The target is a secreted protein from an unclassified Streptomyces, or possibly one domain of it. The site is mostly loop, chiefly a stretch rich in glycine and hydrophobic residues, with a strand arginine nearby.

Target sequence: MRYLSLAAAALAAATALAGPAAADGITIVSPPAFTVDPVGKAPLTCALGLPGVGVPCGSNGPMTSGTKTIGTVYRECTVQKRGTKYDTSSCDATFAFNDGSQIGVRALVPVPHAGVEAKAFDGYVLGGTLAYEGWYGTVHYEPTATAGQYAVTFH

The starting design is a 90-residue helical minibinder: DDEEEEEYFQKSLANLEKFLKENPDAPYTPQNKKAIKSLLREASEEQQEELLKFLKKQLKKRDTDLIRKLIKVVENFMENGDDGDDDDDD

A model of the two together, with the target as the first chain:
């Protein structure tokens, strides 16, 4: 029988294979997958209503798993560069789960112009609280069939 | 792309008009200065003149400290160019 993975075996060792250096008593659990609406689809809060280059804009929206809302994402995005098909936006996001846990992430987001197909992109985890304290990795945004919506996964 | 740039500018004016209508008591802030200067940097000289005319028209509709200060920022930009970005300070 093959072990699931070195990371899974090390985490299983923290509960079943705990040696002197195997674990510190913390079980690190990956955050769940969910969907979010895109940055900029909902009304943005920008100074003077102007989402210009270098202008921070805030937004928020539900984090949804199936039909259930499992939290709220709070975003602040700033367009850094305009392109012909995509603008490059720098976004900070806090995923605030219903249980009070948080995960902070940052990404450069390729924001498609009208009629341009959305791209998947990755971001990085800045840190987490409570259930996700000590978790680090990447966040992946995958476009769904619903225009402007992304499936979010952590790796 | 000249057509996409003009659409962006016209949408920006529409957004600004909506903001001023919905927020008649909004204060002048460093963020507002940064936002209007960002628009000016992307605007042609002709578009900068159009923005100035737009703000003067808005001032006649409702005279506010915000609109007066925005006009001054636009006039200074058109005369002296971009004198630097204040966003590092604010």
């Amino acid at each position: 029988m093959r072990y699931l993975s070195l990371a899974a075996a090390a985490l299983a060792a923290a509960t079943a294979l705990a040696g002197p250096a195997a674990a510190d008593g913390i079980t690190i659990v990956s955050p769940p997958a969910f969907t979010v609406d895109p940055v900029g689809k909902a009304p943005l809060t920008c100074a003077l209503g102007l989402p210009g280059v270098g202008v921070p804009c805030g937004s928020n929206g539900p984090m949804t798993s199936g039909t259930k809302t499992i939290g709220t994402v709070y975003r602040e995005c700033t367009v850094q560069k305009r392109g012909t098909k995509y603008d490059t936006s720098s976004c900070d996001a806090t995923f605030a789960f219903n249980d009070g846990s948080q995960i902070g992430v940052r990404a450069l987001v390729p924001v498609p112009h009208a009629g341009v197909e959305a791209k998947a992109f990755d971001g990085y985890v800045l840190g987490g609280t409570l259930a996700y304290e000590g978790w680090y990795g990447t966040v992946h945004y995958e476009p769904t069939a619903t225009a402007g919506q992304y499936a979010v996964t952590f790796h | 792309d000249d057509e996409e740039e003009e659409e962006y500018f016209q949408k920006s004016l529409a957004n600004l008009e909506k903001f001023l209508k919905e927020n008649p008591d909004a204060p002048y802030t460093p963020q507002n200065k940064k936002a209007i200067k960002s628009l000016l940097r992307e605007a042609s000289e002709e578009q900068q003149e159009e923005l100035l005319k737009f703000l003067k028209k808005q001032l006649k509709k409702r005279d506010t400290d915000l609109i007066r200060k925005l006009i001054k920022v636009v006039e200074n930009f058109m005369e002296n160019g971009d004198d630097g970005d204040d966003d590092d300070d604010d």

All structures and binding effects here are computed, and none is measured.

## Candidate 1: S12N

Binder S12, in helix 1, only grazes target L50. In silico, the S12N variant's affinity improves over the starting design, so it is carried forward. N12 rests against L50, probably because the longer side chain closes a gap, although binder E42 stops packing against target R82.

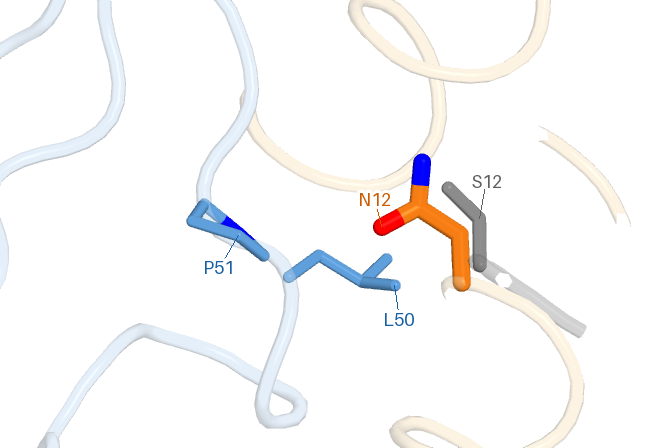
S12N beside target L50 and P51, with the old side chain gray, the new one orange and target residues blue. Each close-up shows one of several predicted models, with close polar atoms joined by dashes; some don't hold up in repeat predictions, and the text doesn't count them.

## Candidate 2: N15L+M78I

Binder N15, in helix 1, brushes target L48, G49 and P51, while M78, in helix 4, makes no lasting contact. This pair is predicted to bind more tightly than the best design so far, and both replacements stay. L15 settles against P51, I78 remains off the interface, and binder E4 loses its hydrogen bond to target H113. Leucine plausibly suits the nonpolar proline ring, but its contribution is not isolated.

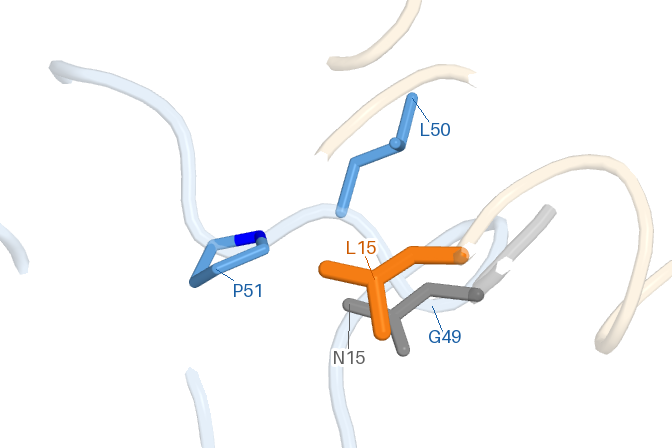
N15L with target G49, L50 and P51.

## Candidate 3: Y8R+K34F+D83G

Binder Y8 (helix 1) leans on target R82, K34 (helix 2) hydrogen-bonds to the backbone of target G54, and loop residue D83 has no steady contact. According to the prediction, this trio makes the binder better at holding the target, and it becomes the best design so far.

F34 covers target G54 and V55, R8 lies against R82 despite their like charges, and G83 stays clear. Binder E4 regains its bond to H113, and E42 now touches target V53 and hydrogen-bonds to its backbone. Binder E5 loses a salt bridge to R82, and A35 leaves target L50. Nonpolar burial by F34 may help, but the credit belongs to the whole set.

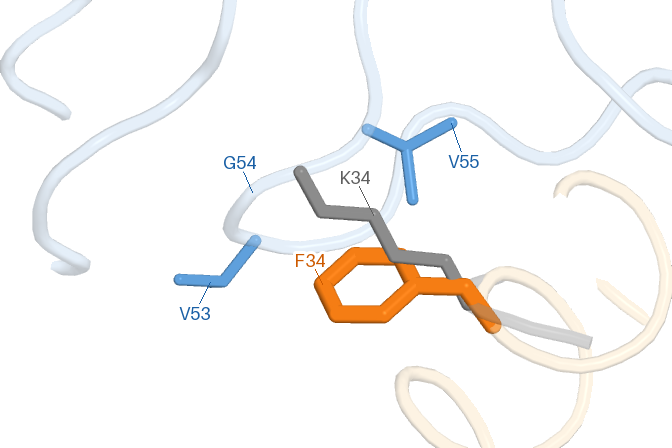
K34F with target V53, G54 and V55.

## Candidate 4: F19Q+L39V

Binder F19 (helix 1) contacts target L48 and G49, and L39 (helix 2) contacts L50. Computed affinity falls far below the best design so far, and the pair is dropped. No reliable binding arrangement emerges. A polar glutamine and a shorter valine may leave the target's leucines poorly covered.

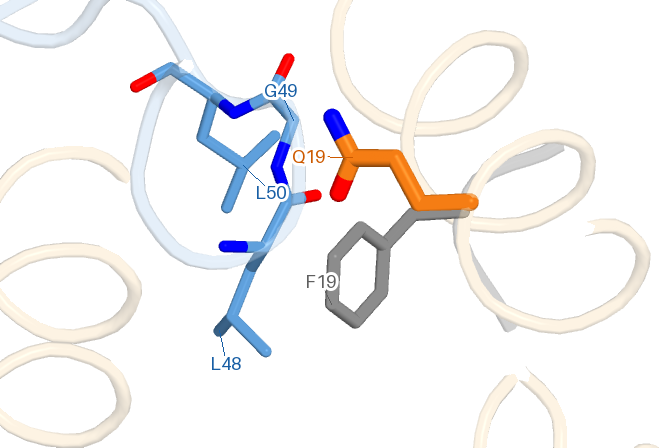
F19Q, overlaid on the earlier pose, with target L48, G49 and L50.

## Candidate 5: E42L+L70F

Binder E42 (helix 2) touches target V53, hydrogen-bonds to its backbone and forms a salt bridge with R82. L70 (helix 4) meets target L48. This variant is expected to bind far more loosely and is discarded. Its placement is uncertain, but leucine cannot make glutamate's polar bonds, and phenylalanine could crowd L48.

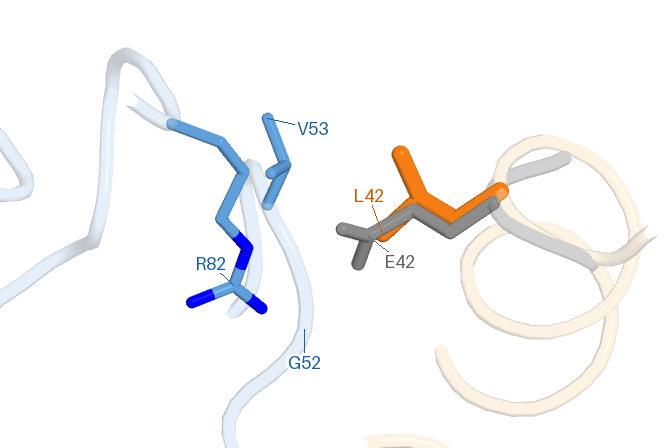
E42L, overlaid on the earlier pose, with target G52, V53 and R82.

## Candidate 6: N32H+E42I+L70I

Binder N32 (helix 2) lies against target L48 and hydrogen-bonds to its backbone, E42 links V53 and R82, and L70 touches L48. The prediction has these replacements making the binder much worse at holding the target, so none stays. The complex cannot be modelled reliably. Losing polar bonds at either 32 or 42 could contribute.

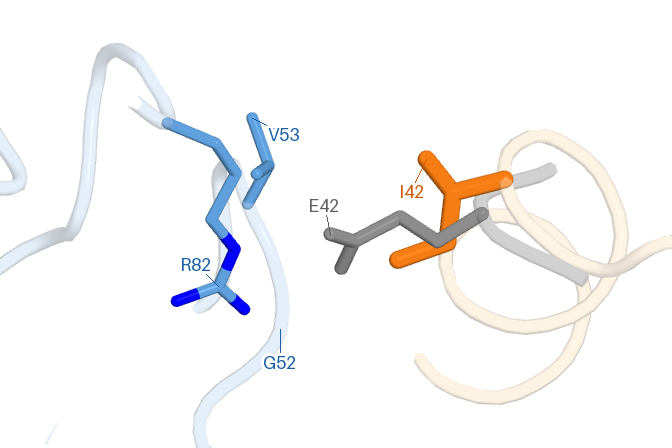
E42I, overlaid on the earlier pose, with target G52, V53 and R82.

## Candidate 7: R8Y+N32P

Binder R8 rests against target R82, and N32 bonds to the L48 backbone. In silico, affinity declines steeply, and the pair is rejected. The binder docks differently: Y8 hydrogen-bonds to the backbone of target S30 and contacts target S30, P31 and P32, while the binder's new proline meets target I28. Earlier designs used the original site with Y8, so I suspect the proline, which lacks asparagine's amide and can distort a helix.

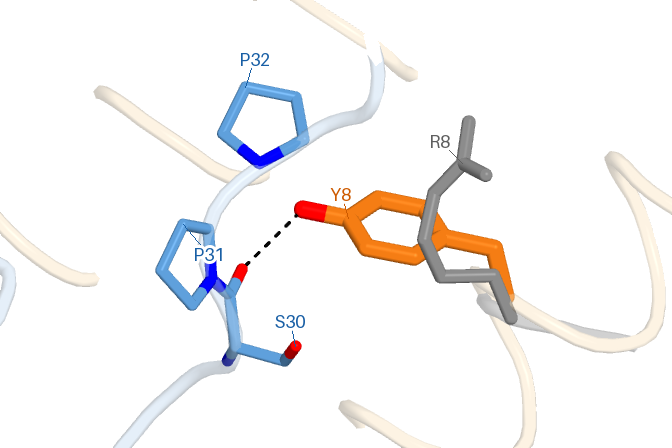
R8Y with target S30, P31 and P32, the old binder overlaid on the new pose.

## Candidate 8: E4S+R8D

Binder E4 (helix 1) touches and hydrogen-bonds to target H113, and R8 contacts R82. This variant is modelled to bind more loosely and is not kept. Neither new residue holds a target contact, and binder E42 lets go of V53. Aspartate looks like a natural partner for R82, but both new side chains are probably too short to reach the target.

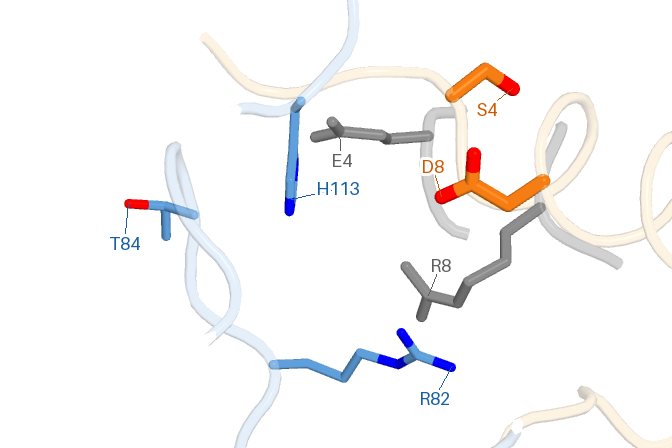
E4S+R8D with target R82, T84 and H113.

## Candidate 9: F19Y

Binder F19 lies over target L48 and G49. According to the prediction, F19Y makes the binder no better or worse at holding the target, so F19 stays. Tyrosine keeps the same contacts, suggesting that the ring does the work and the hydroxyl adds little.

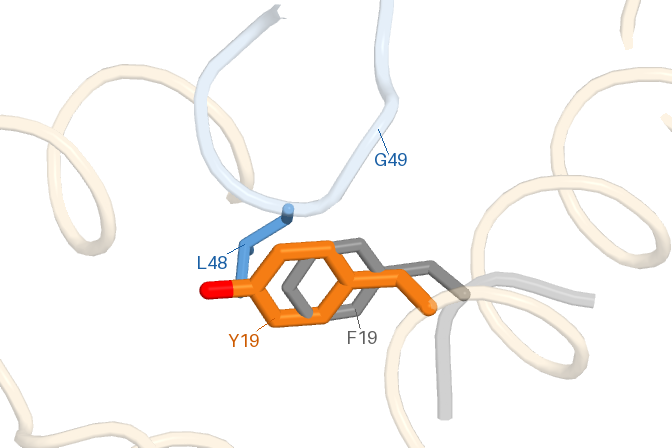
F19Y with target L48 and G49.

## Candidate 10: R8Q+L15I+L39Y

Binder R8, L15 and L39 contact target R82, P51 and L50, respectively. Computed affinity drops sharply relative to the best design so far, and the set is discarded. Q8 loses touch with the target, I15 shifts from P51 to G49 and L50, and Y39 still meets L50. Binder F19 loses G49, and E42 stops packing against V53. The new shapes seem to disturb the fit along the loop, with no single culprit identified.

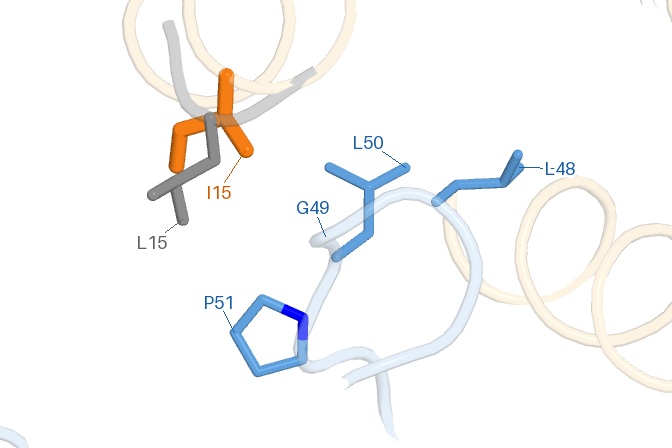
L15I with target L48, G49, L50 and P51.

## Candidate 11: S38Y

Binder S38, in helix 2, hydrogen-bonds to the backbone of target V53. S38Y is predicted to bind far more loosely, so serine stays. No dependable docking is found. Tyrosine also has a hydroxyl, but its ring probably cannot fit where serine approaches the backbone so closely.

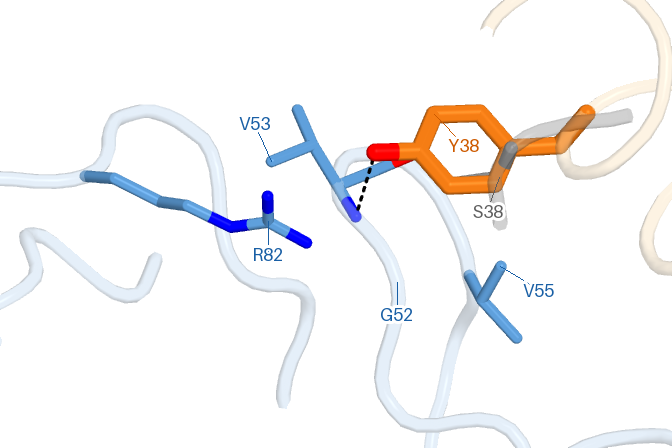
S38Y, overlaid on the earlier pose, with target G52, V53, V55 and R82.

## Candidate 12: F19S+N32W+I36V

Binder F19, N32 and I36 (helix 2) all contact target L48. In the prediction, this trio makes the binder much worse at holding the target, and it is dropped. The binder takes another pose, with S19 skimming target I26, T27 and I28, W32 against I26 and I28, and V36 out of contact. Shrinking two side chains and enlarging the third likely spoils the pocket for L48.

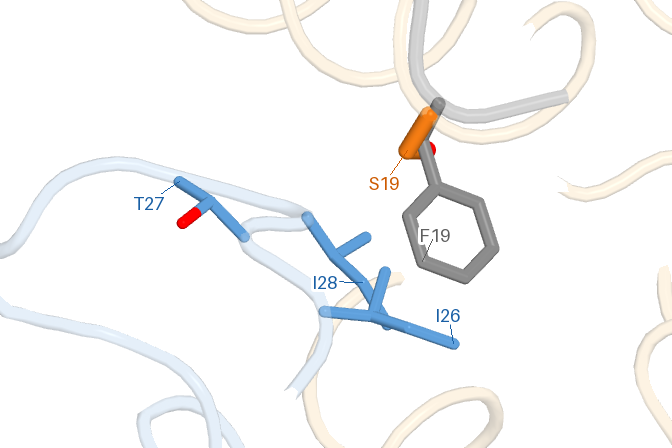
F19S with target I26, T27 and I28, the old binder overlaid on the new pose.

## Candidate 13: A35M

Binder A35, in helix 2, sits against target A47, L48 and V55. In silico, the A35M variant's affinity declines greatly, so alanine stays. M35 keeps those neighbours and adds target L50 and G52, and binder L16 also reaches L50. However, binder L15 loses P51, L39 loses L50, and E42 loses its backbone bond to V53. Methionine appears to act as a wedge, gaining contacts at its neighbours' expense.

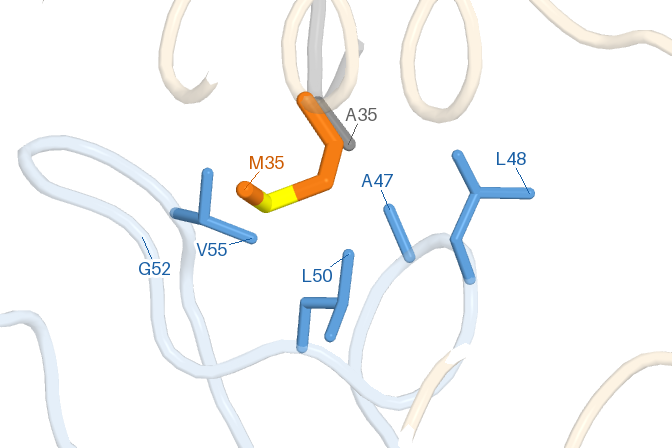
A35M with target A47, L48, L50, G52 and V55.

## Candidate 14: F19L+L66G

Binder F19 and L66 (helix 4) both flank target L48. This pair is expected to bind far more loosely and is rejected. The binder has no trustworthy placement. Both replacements remove hydrophobic bulk around L48, and glycine may also destabilize the helix.

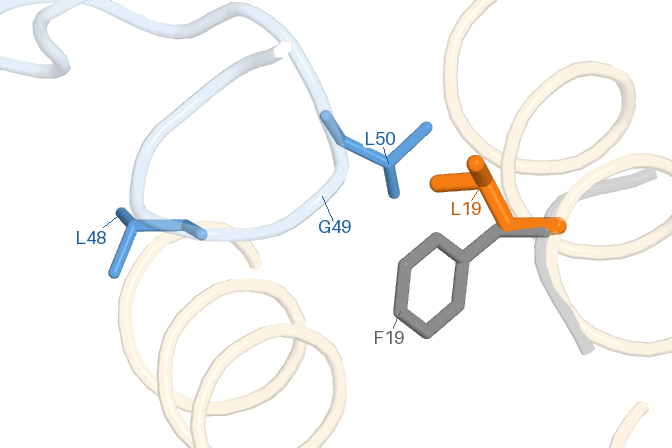
F19L, overlaid on the earlier pose, with target L48, G49 and L50.

## Candidate 15: N32Y+E42W

Binder N32 and E42 hydrogen-bond to the target backbone at L48 and V53, and E42 also pairs with R82. According to the prediction, N32Y+E42W makes the binder far worse at holding the target, so neither is kept. How it would dock is unclear. Large aromatics probably cannot reproduce these close polar contacts.

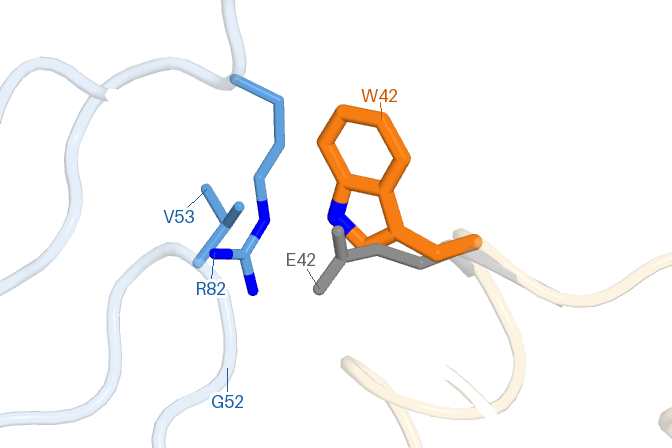
E42W, overlaid on the earlier pose, with target G52, V53 and R82.

## Candidate 16: L70V

Binder L70 touches target L48. The L70V variant's computed affinity is on par with the best design so far, which keeps L70. Valine only brushes L48, binder A35 loses L48, and E42 loses V53. The contacts do not explain why these losses cost so little.

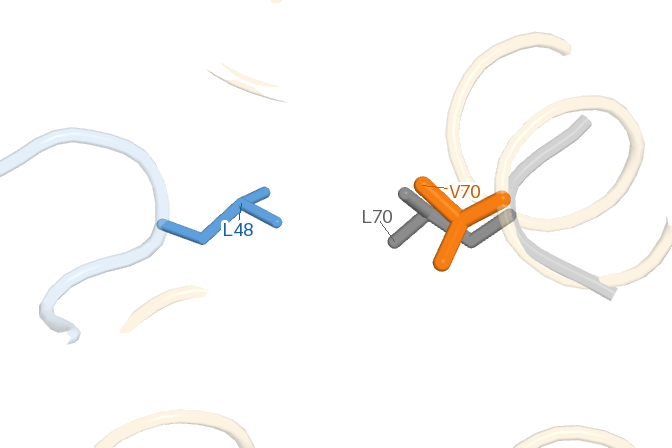
L70V with target L48.

## Candidate 17: L15F+F19Y

Binder L15 meets target P51, and F19 meets L48 and G49. This pair is predicted to bind about as tightly as the best design so far and is not adopted. Both new rings keep their predecessors' contacts, suggesting that these positions have room for some extra bulk.

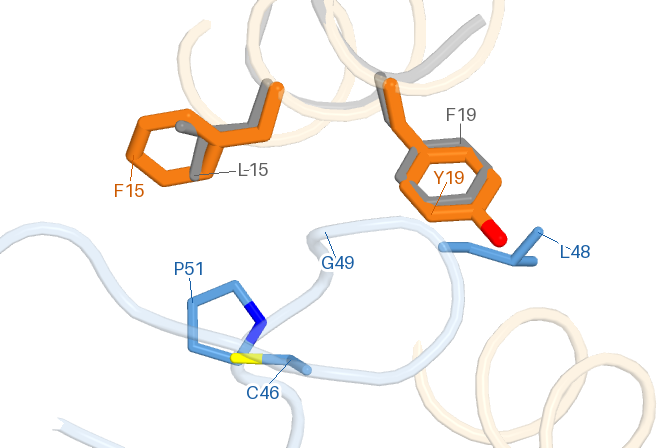
L15F+F19Y with target C46, L48, G49 and P51.

## What the predictions favor

The best design overall is candidate 3, carrying Y8R+S12N+N15L+K34F+M78I+D83G. It is predicted to bind far better than the start, with a confidently modelled interface.

Final sequence: DDEEEEERFQKNLALLEKFLKENPDAPYTPQNKFAIKSLLREASEEQQEELLKFLKKQLKKRDTDLIRKLIKVVENFIENGDGGDDDDDD

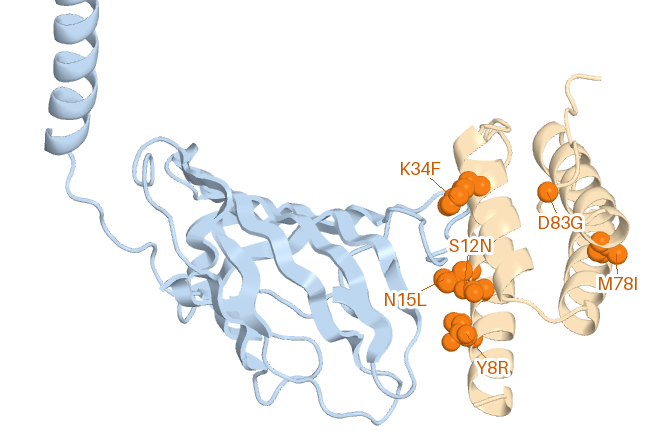
The final complex, with the target pale blue, the binder pale orange and side chains that differ from the start as orange spheres.

The predictions favor a pocket around target L48, built from binder L16, F19, I36, L66 and L70. Position 19 takes phenylalanine or tyrosine, and 70 tolerates valine. Along the same loop, the favored binder residues are N12 and L39 against L50, leucine or phenylalanine at 15 against P51, and F34 over G54 and V55.

Polar binder residues complete the interface: N32 and S38 bond to the loop backbone, E42 bridges V53 and R82, and E4 reaches H113. A long side chain at 8 contacts R82, even with a like charge.

The predictions argue against bulk at binder positions 35 and 38, where single replacements are very costly. They also disfavor replacing N32 or E42, removing the ring at 19, and shortening 4 and 8, though those changes are only tested in combinations.